# A nanobody against a HicA family toxin

The starting design is a nanobody modelled against a type II toxin-antitoxin system HicA family toxin from a Phycisphaerales bacterium. It lies across a helix, strands and neighbouring loops of the target. Residues are numbered sequentially along each chain, not by an antibody scheme.

Target sequence, possibly one domain of the protein: MPLPKGLRPRQVVRALQRAGWTVARQAGGHLILSKPGRRPIPVPQHKTIKTGLLRRIIVEAGLTVDEFNDLR

Starting nanobody: QVQLVESGGGLVQAGGSLRLSCAASGYIDNFDTVGWFRQAPGKEREGVAAMLIDSGRTLYADSVKGRFTISRDKGKNTVYLQMDSLKPEDTATYYCAALEFDSSGGAYLHWGQGTQVTVSS

The binder's CDR1 and CDR2 face the target helix bearing Arg14, Gln17 and Arg18, while its framework covers target strand residues Val23 to Arg25. CDR3 reaches the helix, the strands and the target loops around Arg8 and His46.

All structures and binding outcomes here come from computation, and none has been measured. Substitutions are always in the binder, and each variant is made from and compared with the working design, the best one so far.

## CDR3 and its surroundings

What happens when Leu109, which rests against target Gln26, is changed to Asp?

Result: A large predicted loss, with no reliable placement of the binder. A short, charged side chain probably cannot replace leucine's nonpolar contact with the strand.

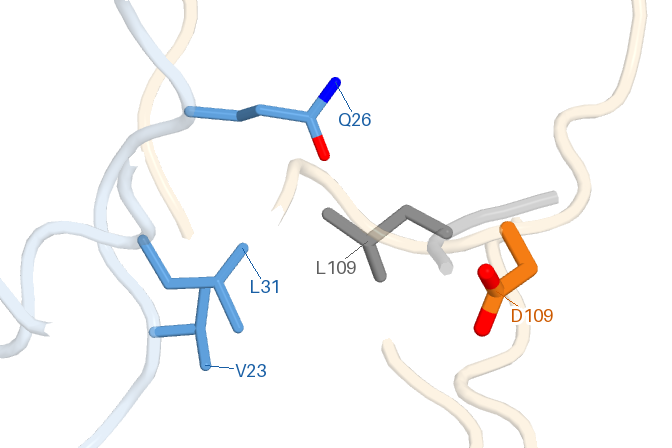
Leu109 to Asp near target Val23, Gln26 and Leu31, with the old side chain gray, the new one orange and target residues blue. Here and below, any dashes link polar atoms that lie close in one sampled model; the discussion ignores those that don't recur across predictions.

Phe101 lies against target Arg10, Val13 and Arg14. What does Phe101 to Leu do?

Result: The predicted loss is large, and the model settles on no convincing complex. Leucine is still hydrophobic, so the helix may need the broad, flat face of a ring.

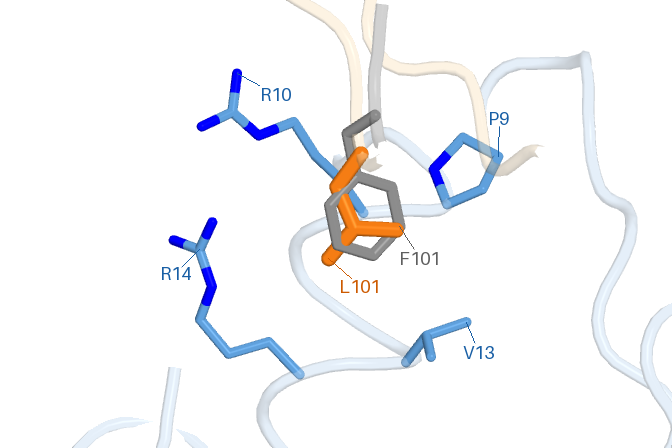
Phe101 to Leu beside target Arg10, Val13 and Arg14.

How does Gly106 to Lys fare, where glycine only grazes target Arg8, Pro9, Gln45 and His46?

Result: It brings a predicted loss. Lys106 meets target His46 and binder Arg57 settles against target Arg18, but binder Leu59 and Phe101 lose target Gly20 and Arg14, respectively. Positive charge may be unwelcome on this basic surface.

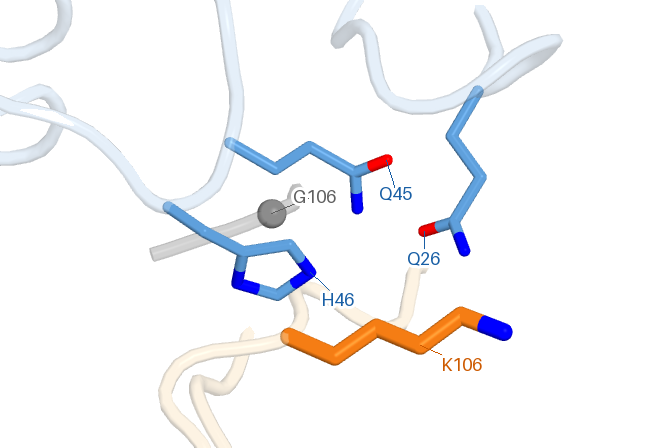
Gly106 to Lys with target Gln26, Gln45 and His46.

## CDR2 and the strand-facing part of CDR3

Asp54 forms salt bridges with target Arg14 and Arg18, Arg57 hydrogen-bonds to the backbone of that Arg18, and Leu109 touches target Gln26. What follows from Asp54 to Ser, Arg57 to Leu and Leu109 to Tyr together?

Result: A predicted loss, in a different pose. Ser54 has no lasting partner, Leu57 meets target Asp70, and Tyr109 meets target Thr22. Losing polar anchors on the helix could explain the move, though the combination obscures each substitution's share.

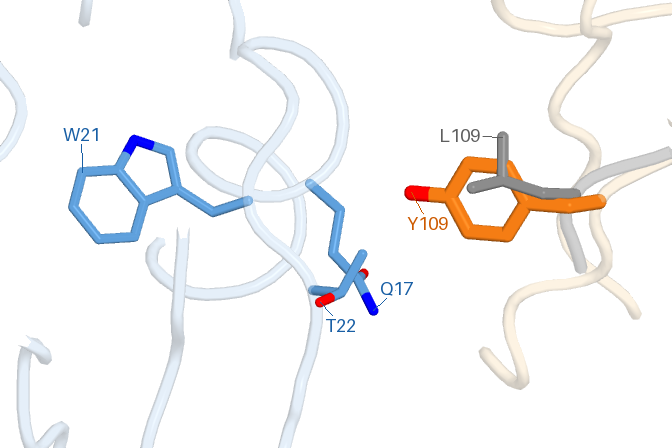
Leu109 to Tyr with target Gln17, Trp21 and Thr22.

What about Arg57 to Leu alone, removing the hydrogen bond to the target's Arg18 backbone?

Result: This too gives a predicted loss and another pose, with Leu57 against target Asp70. The hydrogen bond appears to help position this version of the binder.

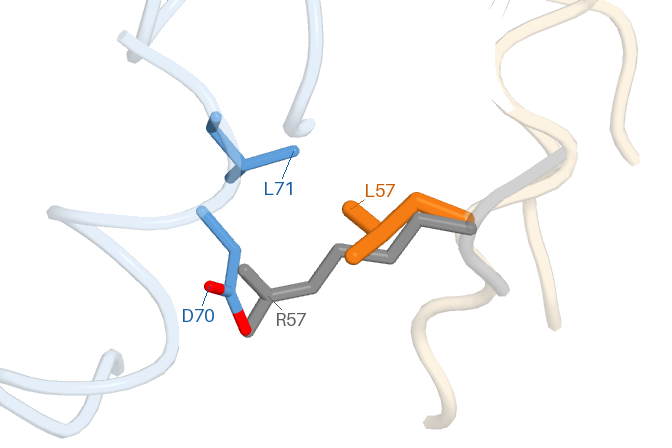
Arg57 to Leu by target Asp70 and Leu71.

Leu99 only brushes target Val13, Gln17 and Leu31. What is the effect of Leu99 to Asn?

Result: The variant suffers a large predicted loss and cannot be placed with confidence. Such light contacts hardly explain this, but leucine may shield a nonpolar patch or support the shape of CDR3.

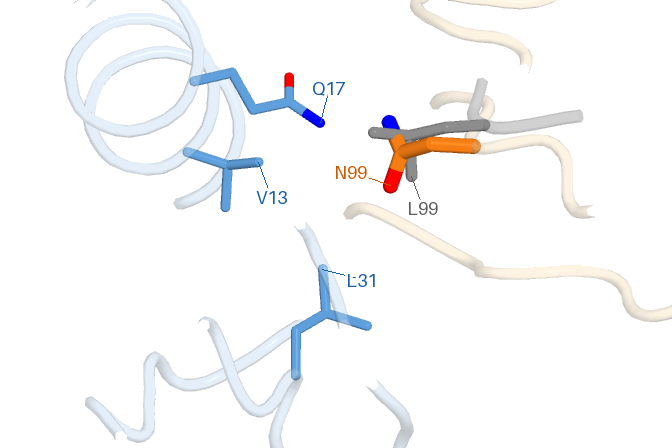
Leu99 to Asn facing target Val13, Gln17 and Leu31.

## The helix and the adjoining loops

Asp32 sits against target Arg14 and forms a salt bridge with it. What comes of Asp32 to Thr?

Result: Predicted binding is essentially unchanged, and the working design keeps Asp32. Thr32 makes no persistent target contact, so the salt bridge seems dispensable in this setting.

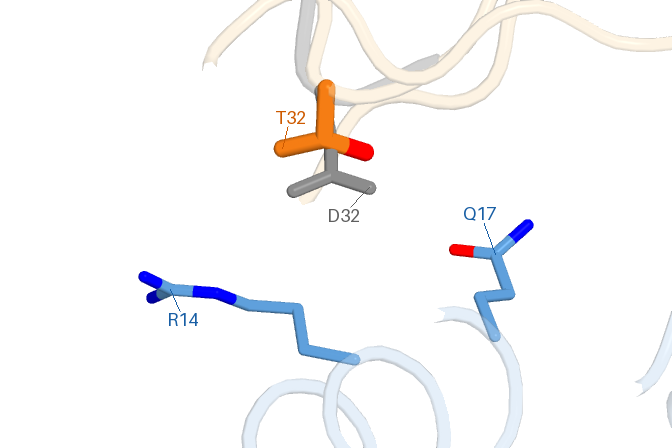
Asp32 to Thr near target Arg14 and Gln17.

How do Asp54 to Tyr, Arg57 to Leu and Gly106 to Tyr perform together? The old residues supply, respectively, salt bridges to target Arg14 and Arg18, a hydrogen bond to the target's Arg18 backbone, and glancing contact around target Pro9 and His46.

Result: A predicted gain, and all three substitutions enter the working design. Tyr54 lies along target Arg14 and hydrogen-bonds to Arg18, while Leu57 just skims the helix. Tyr106 nestles among target Arg8, Pro9, Gln45, His46 and Lys47, and the backbone of binder Ala107 gains a hydrogen bond to His46. Binder Leu59 and Phe101 lose target Gly20 and Arg14, respectively. The added aromatic surface plausibly outweighs what is given up, but this variant cannot apportion the credit.

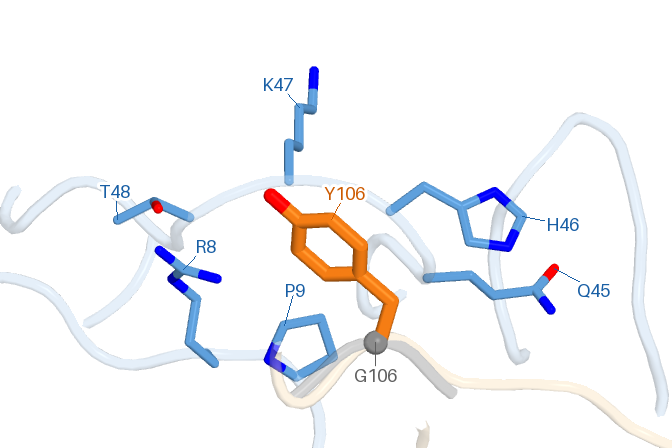
Gly106 to Tyr among target Arg8, Pro9, Gln45, His46 and Lys47.

In this new setting, how does Asp32 to Val go, replacing the residue paired with target Arg14?

Result: A large loss is predicted. Val32 merely grazes target Gln17, and binder Ala107 loses contact with target Leu31, although hydrogen bonds appear elsewhere. Since threonine was tolerated without the salt bridge, this site may prefer a polar side chain, or the bridge may matter more in the altered design.

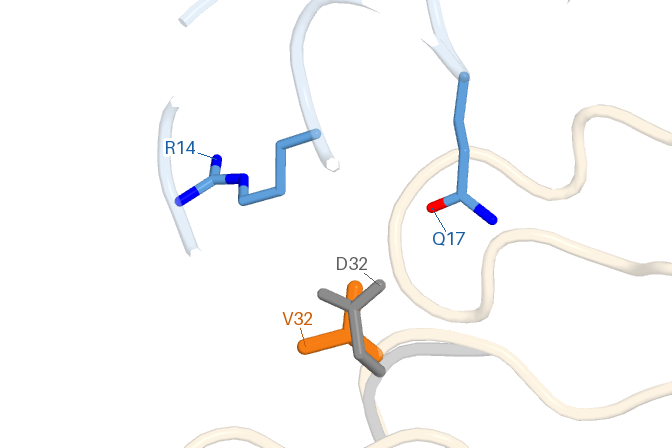
Asp32 to Val near target Arg14 and Gln17.

Tyr54 engages target Arg14 and Arg18, Leu99 lightly touches target Val13, Gln17, Val23 and Leu31, and Tyr108 leans on target His46. What happens with Tyr54 to Asp, Leu99 to Gln and Tyr108 to Thr?

Result: No trustworthy pose emerges, and the predicted loss is large. The effects cannot be separated, though a polar amide at position 99 recalls the loss with asparagine.

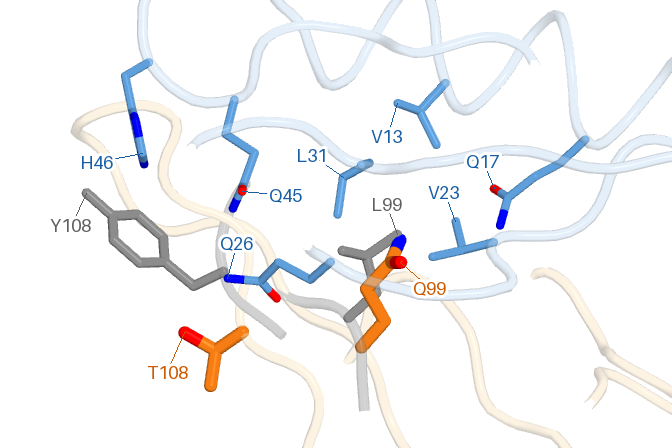
Leu99 to Gln and Tyr108 to Thr, with target Val13, Val23, Leu31 and His46.

And Tyr54 to Asp by itself, taking the ring away from target Arg14 and Arg18?

Result: There is a predicted loss, and the pose shifts. Asp54 forms a salt bridge with target Arg14 and binder Leu109 gains strand contacts, but binder Phe37, Glu44 and Leu59 lose their contacts with target Val23, Arg25 and Thr22. With Leu57 present, tyrosine seems to seat the binder better than a charge pair does.

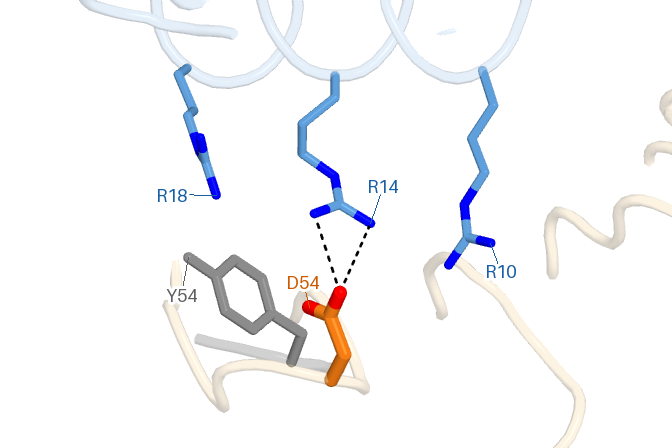
Tyr54 to Asp beside target Arg10, Arg14 and Arg18.

Tyr106 spans target Arg8, Pro9, Gln45, His46 and Lys47. What does Tyr106 to His change?

Result: The outcome is a predicted loss. His106 keeps only target His46, and binder Ala107 loses target Leu31. The smaller ring is probably too short to bridge the two loops.

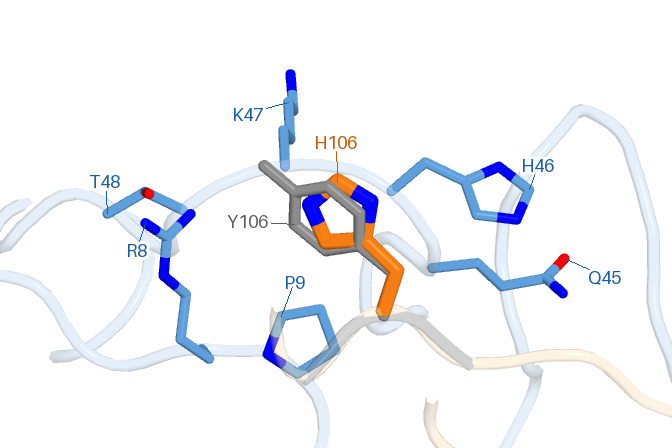
Tyr106 to His among target Arg8, Pro9, His46 and Lys47.

Phe101 now contacts target Arg10 and Val13. How does Phe101 to Tyr turn out?

Result: It yields a predicted gain and joins the working design. Tyr101 stays against target Arg10, without the Val13 contact. No new bond explains the gain, but tyrosine keeps the ring that leucine lacked, and its hydroxyl may suit the polar surroundings.

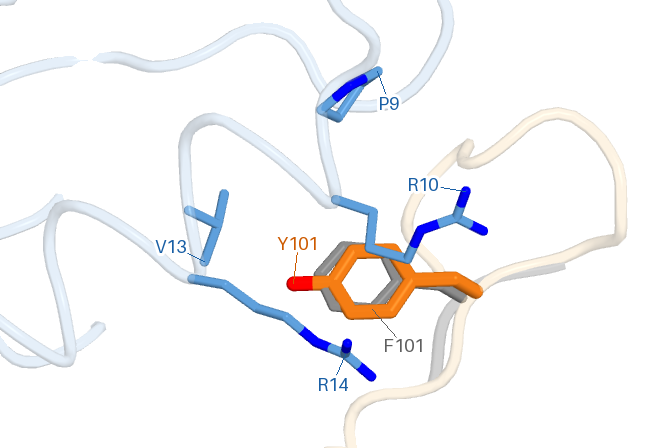
Phe101 to Tyr beside target Arg10, Val13 and Arg14.

## The edge of CDR1

Ile28 makes no sustained contact with the target. What does Ile28 to Thr bring?

Result: A predicted gain, so Thr28 is carried forward. It also stays clear of the target. Elsewhere, binder Leu99 closes onto target Leu31 and binder Tyr54 loses its hydrogen bond to target Arg18. The effect is presumably indirect, and the contacts do not establish its cause.

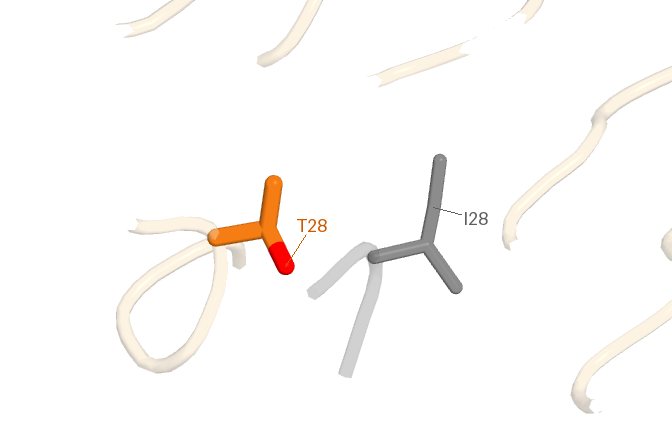
Ile28 to Thr, with no target residue near enough to draw.

## Where CDR2 and CDR3 meet the strands and loops

Leu59 covers target Gln17, Gly20 and Thr22, Tyr108 touches target His46, and Leu109 touches target Gln26. What follows from Leu59 to Met, Tyr108 to Gln and Leu109 to His?

Result: Together they cause a large predicted loss and leave the binding mode uncertain. Several fitted surfaces are probably disturbed at once, so no single substitution can be blamed.

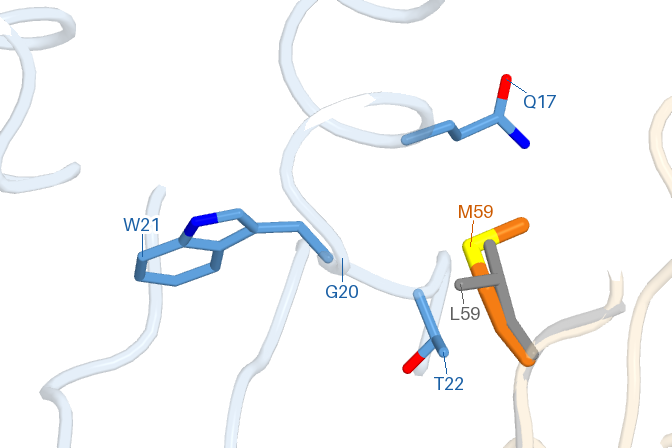
Leu59 to Met by target Gln17, Gly20 and Thr22.

How does Tyr108 to Asp fare, replacing the ring that lies against target His46?

Result: The predicted loss is large, and the binder shifts. Asp108 only brushes target Gln26. Contacts appear elsewhere, including a salt bridge from binder Asp32 to target Arg10, but framework residues Phe37, Glu44 and Gly47 lose contacts along target Val23 to Arg25. The ring may hold CDR3 in a position that keeps the framework aligned.

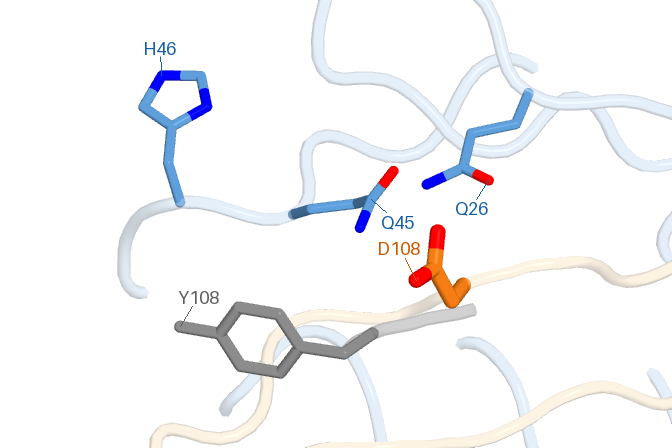
Tyr108 to Asp with target Gln26, Gln45 and His46.

Leu52 meets target Gln17, Tyr101 meets target Arg10, and Tyr106 fits against target Arg8, Pro9, His46 and Lys47. What do Leu52 to Ile, Tyr101 to Ile and Tyr106 to Gly do together?

Result: A large predicted loss, without a dependable pose. Removing both rings is a plausible cause, consistent with earlier variants at those positions, but the part played by Ile52 is unknown.

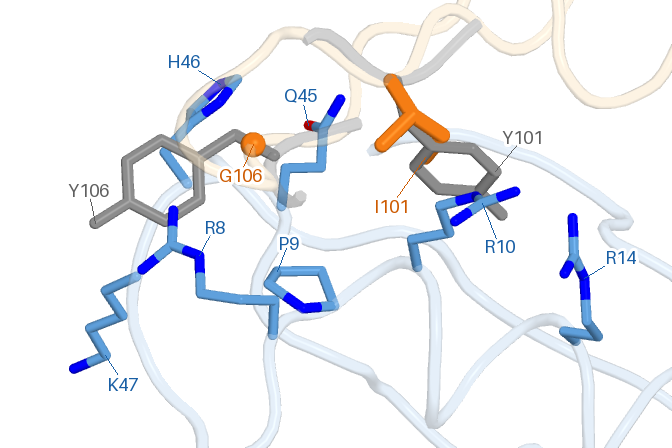
Tyr106 to Gly and Tyr101 to Ile, with target Arg8, Pro9, Arg10 and His46.

What about Tyr106 to Glu, at the site bordered by target Arg8, Pro9, His46 and Lys47?

Result: The model predicts a large loss. Glu106 hydrogen-bonds to target Gln45 and His46, but the ring's broad contact is gone. Binder Leu99 loses target Leu31, and binder Ala107 loses its backbone hydrogen bond to target His46. Filling this space seems to matter more than complementing its charge.

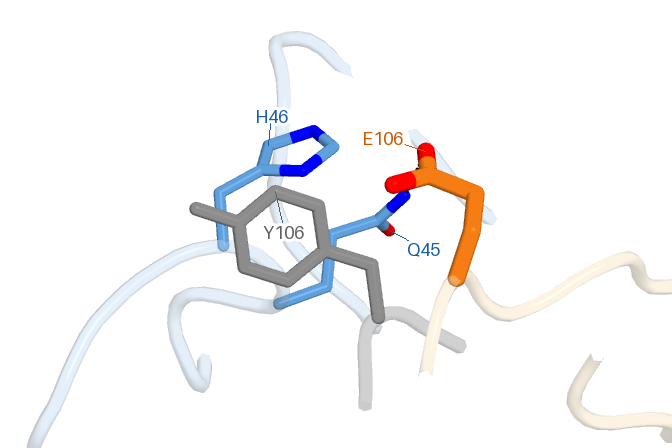
Tyr106 to Glu beside target Gln45 and His46.

What is the effect of Leu59 to Arg, where leucine lies over target Gln17, Gly20 and Thr22?

Result: The prediction hardly moves, and Leu59 stays. Arg59 keeps the contact with target Thr22 and hydrogen-bonds to the target's Gln17 backbone, while binder Asp62 loses target Pro36. The new bond may roughly offset the lost packing.

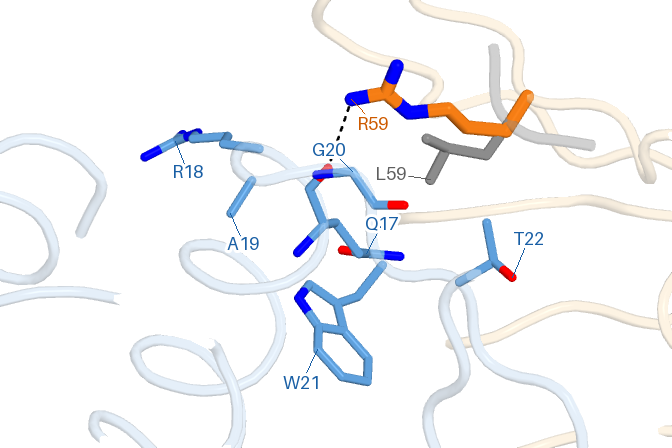
Leu59 to Arg by target Gln17, Gly20 and Thr22.

## What this target wants from a binder

The best design overall carries Ile28 to Thr, Asp54 to Tyr, Arg57 to Leu, Phe101 to Tyr and Gly106 to Tyr. It shows a large predicted gain over the start, and its interface is modelled with confidence.

Final nanobody: QVQLVESGGGLVQAGGSLRLSCAASGYTDNFDTVGWFRQAPGKEREGVAAMLIYSGLTLYADSVKGRFTISRDKGKNTVYLQMDSLKPEDTATYYCAALEYDSSGYAYLHWGQGTQVTVSS

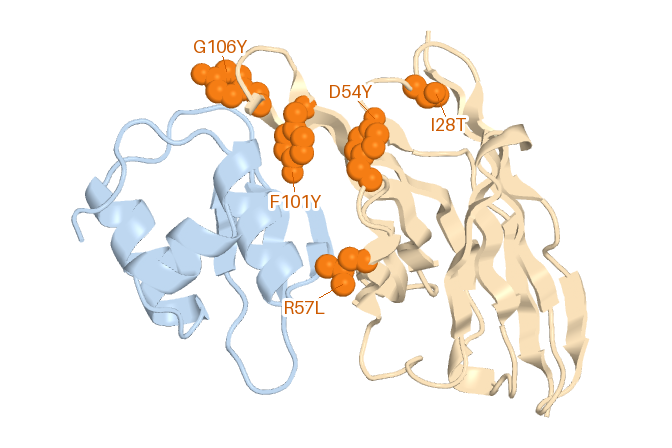
The whole final complex, with the target pale blue, the binder pale orange and side chains that differ from the start as orange spheres.

The predictions favor aromatic side chains against this basic target, with binder Tyr101 on target Arg10, Tyr106 between the target loops and Tyr108 on target His46. Tyrosine is also preferred at binder position 54, although it has no firm contact in the final model. Leu57 is supported only alongside Tyr54 and Tyr106, and Thr28 seems to help indirectly.

They also favor keeping binder Leu99 by target Leu31 and Leu109 by target Gln26. Binder position 59 accepts leucine or arginine, while position 32 appears to suit a small polar residue.

Other contacts persist in the final model but were never tested alone. Binder Phe37, Glu44 and Gly47 hold the target strand from Val23 to Arg25, and binder Thr33 and Leu52 meet target Gln17. The backbone of binder Ser104, Gly105 and Ala107 hydrogen-bonds to target Arg8, Arg10, Gln45 and His46.

The predictions argue against shrinking or removing the rings, putting polar amides at binder position 99, valine at 32 or lysine at 106. They also discourage adding acids simply because the target is positively charged: Asp or Glu introduced at binder positions 54, 106, 108 and 109 gives a predicted loss each time.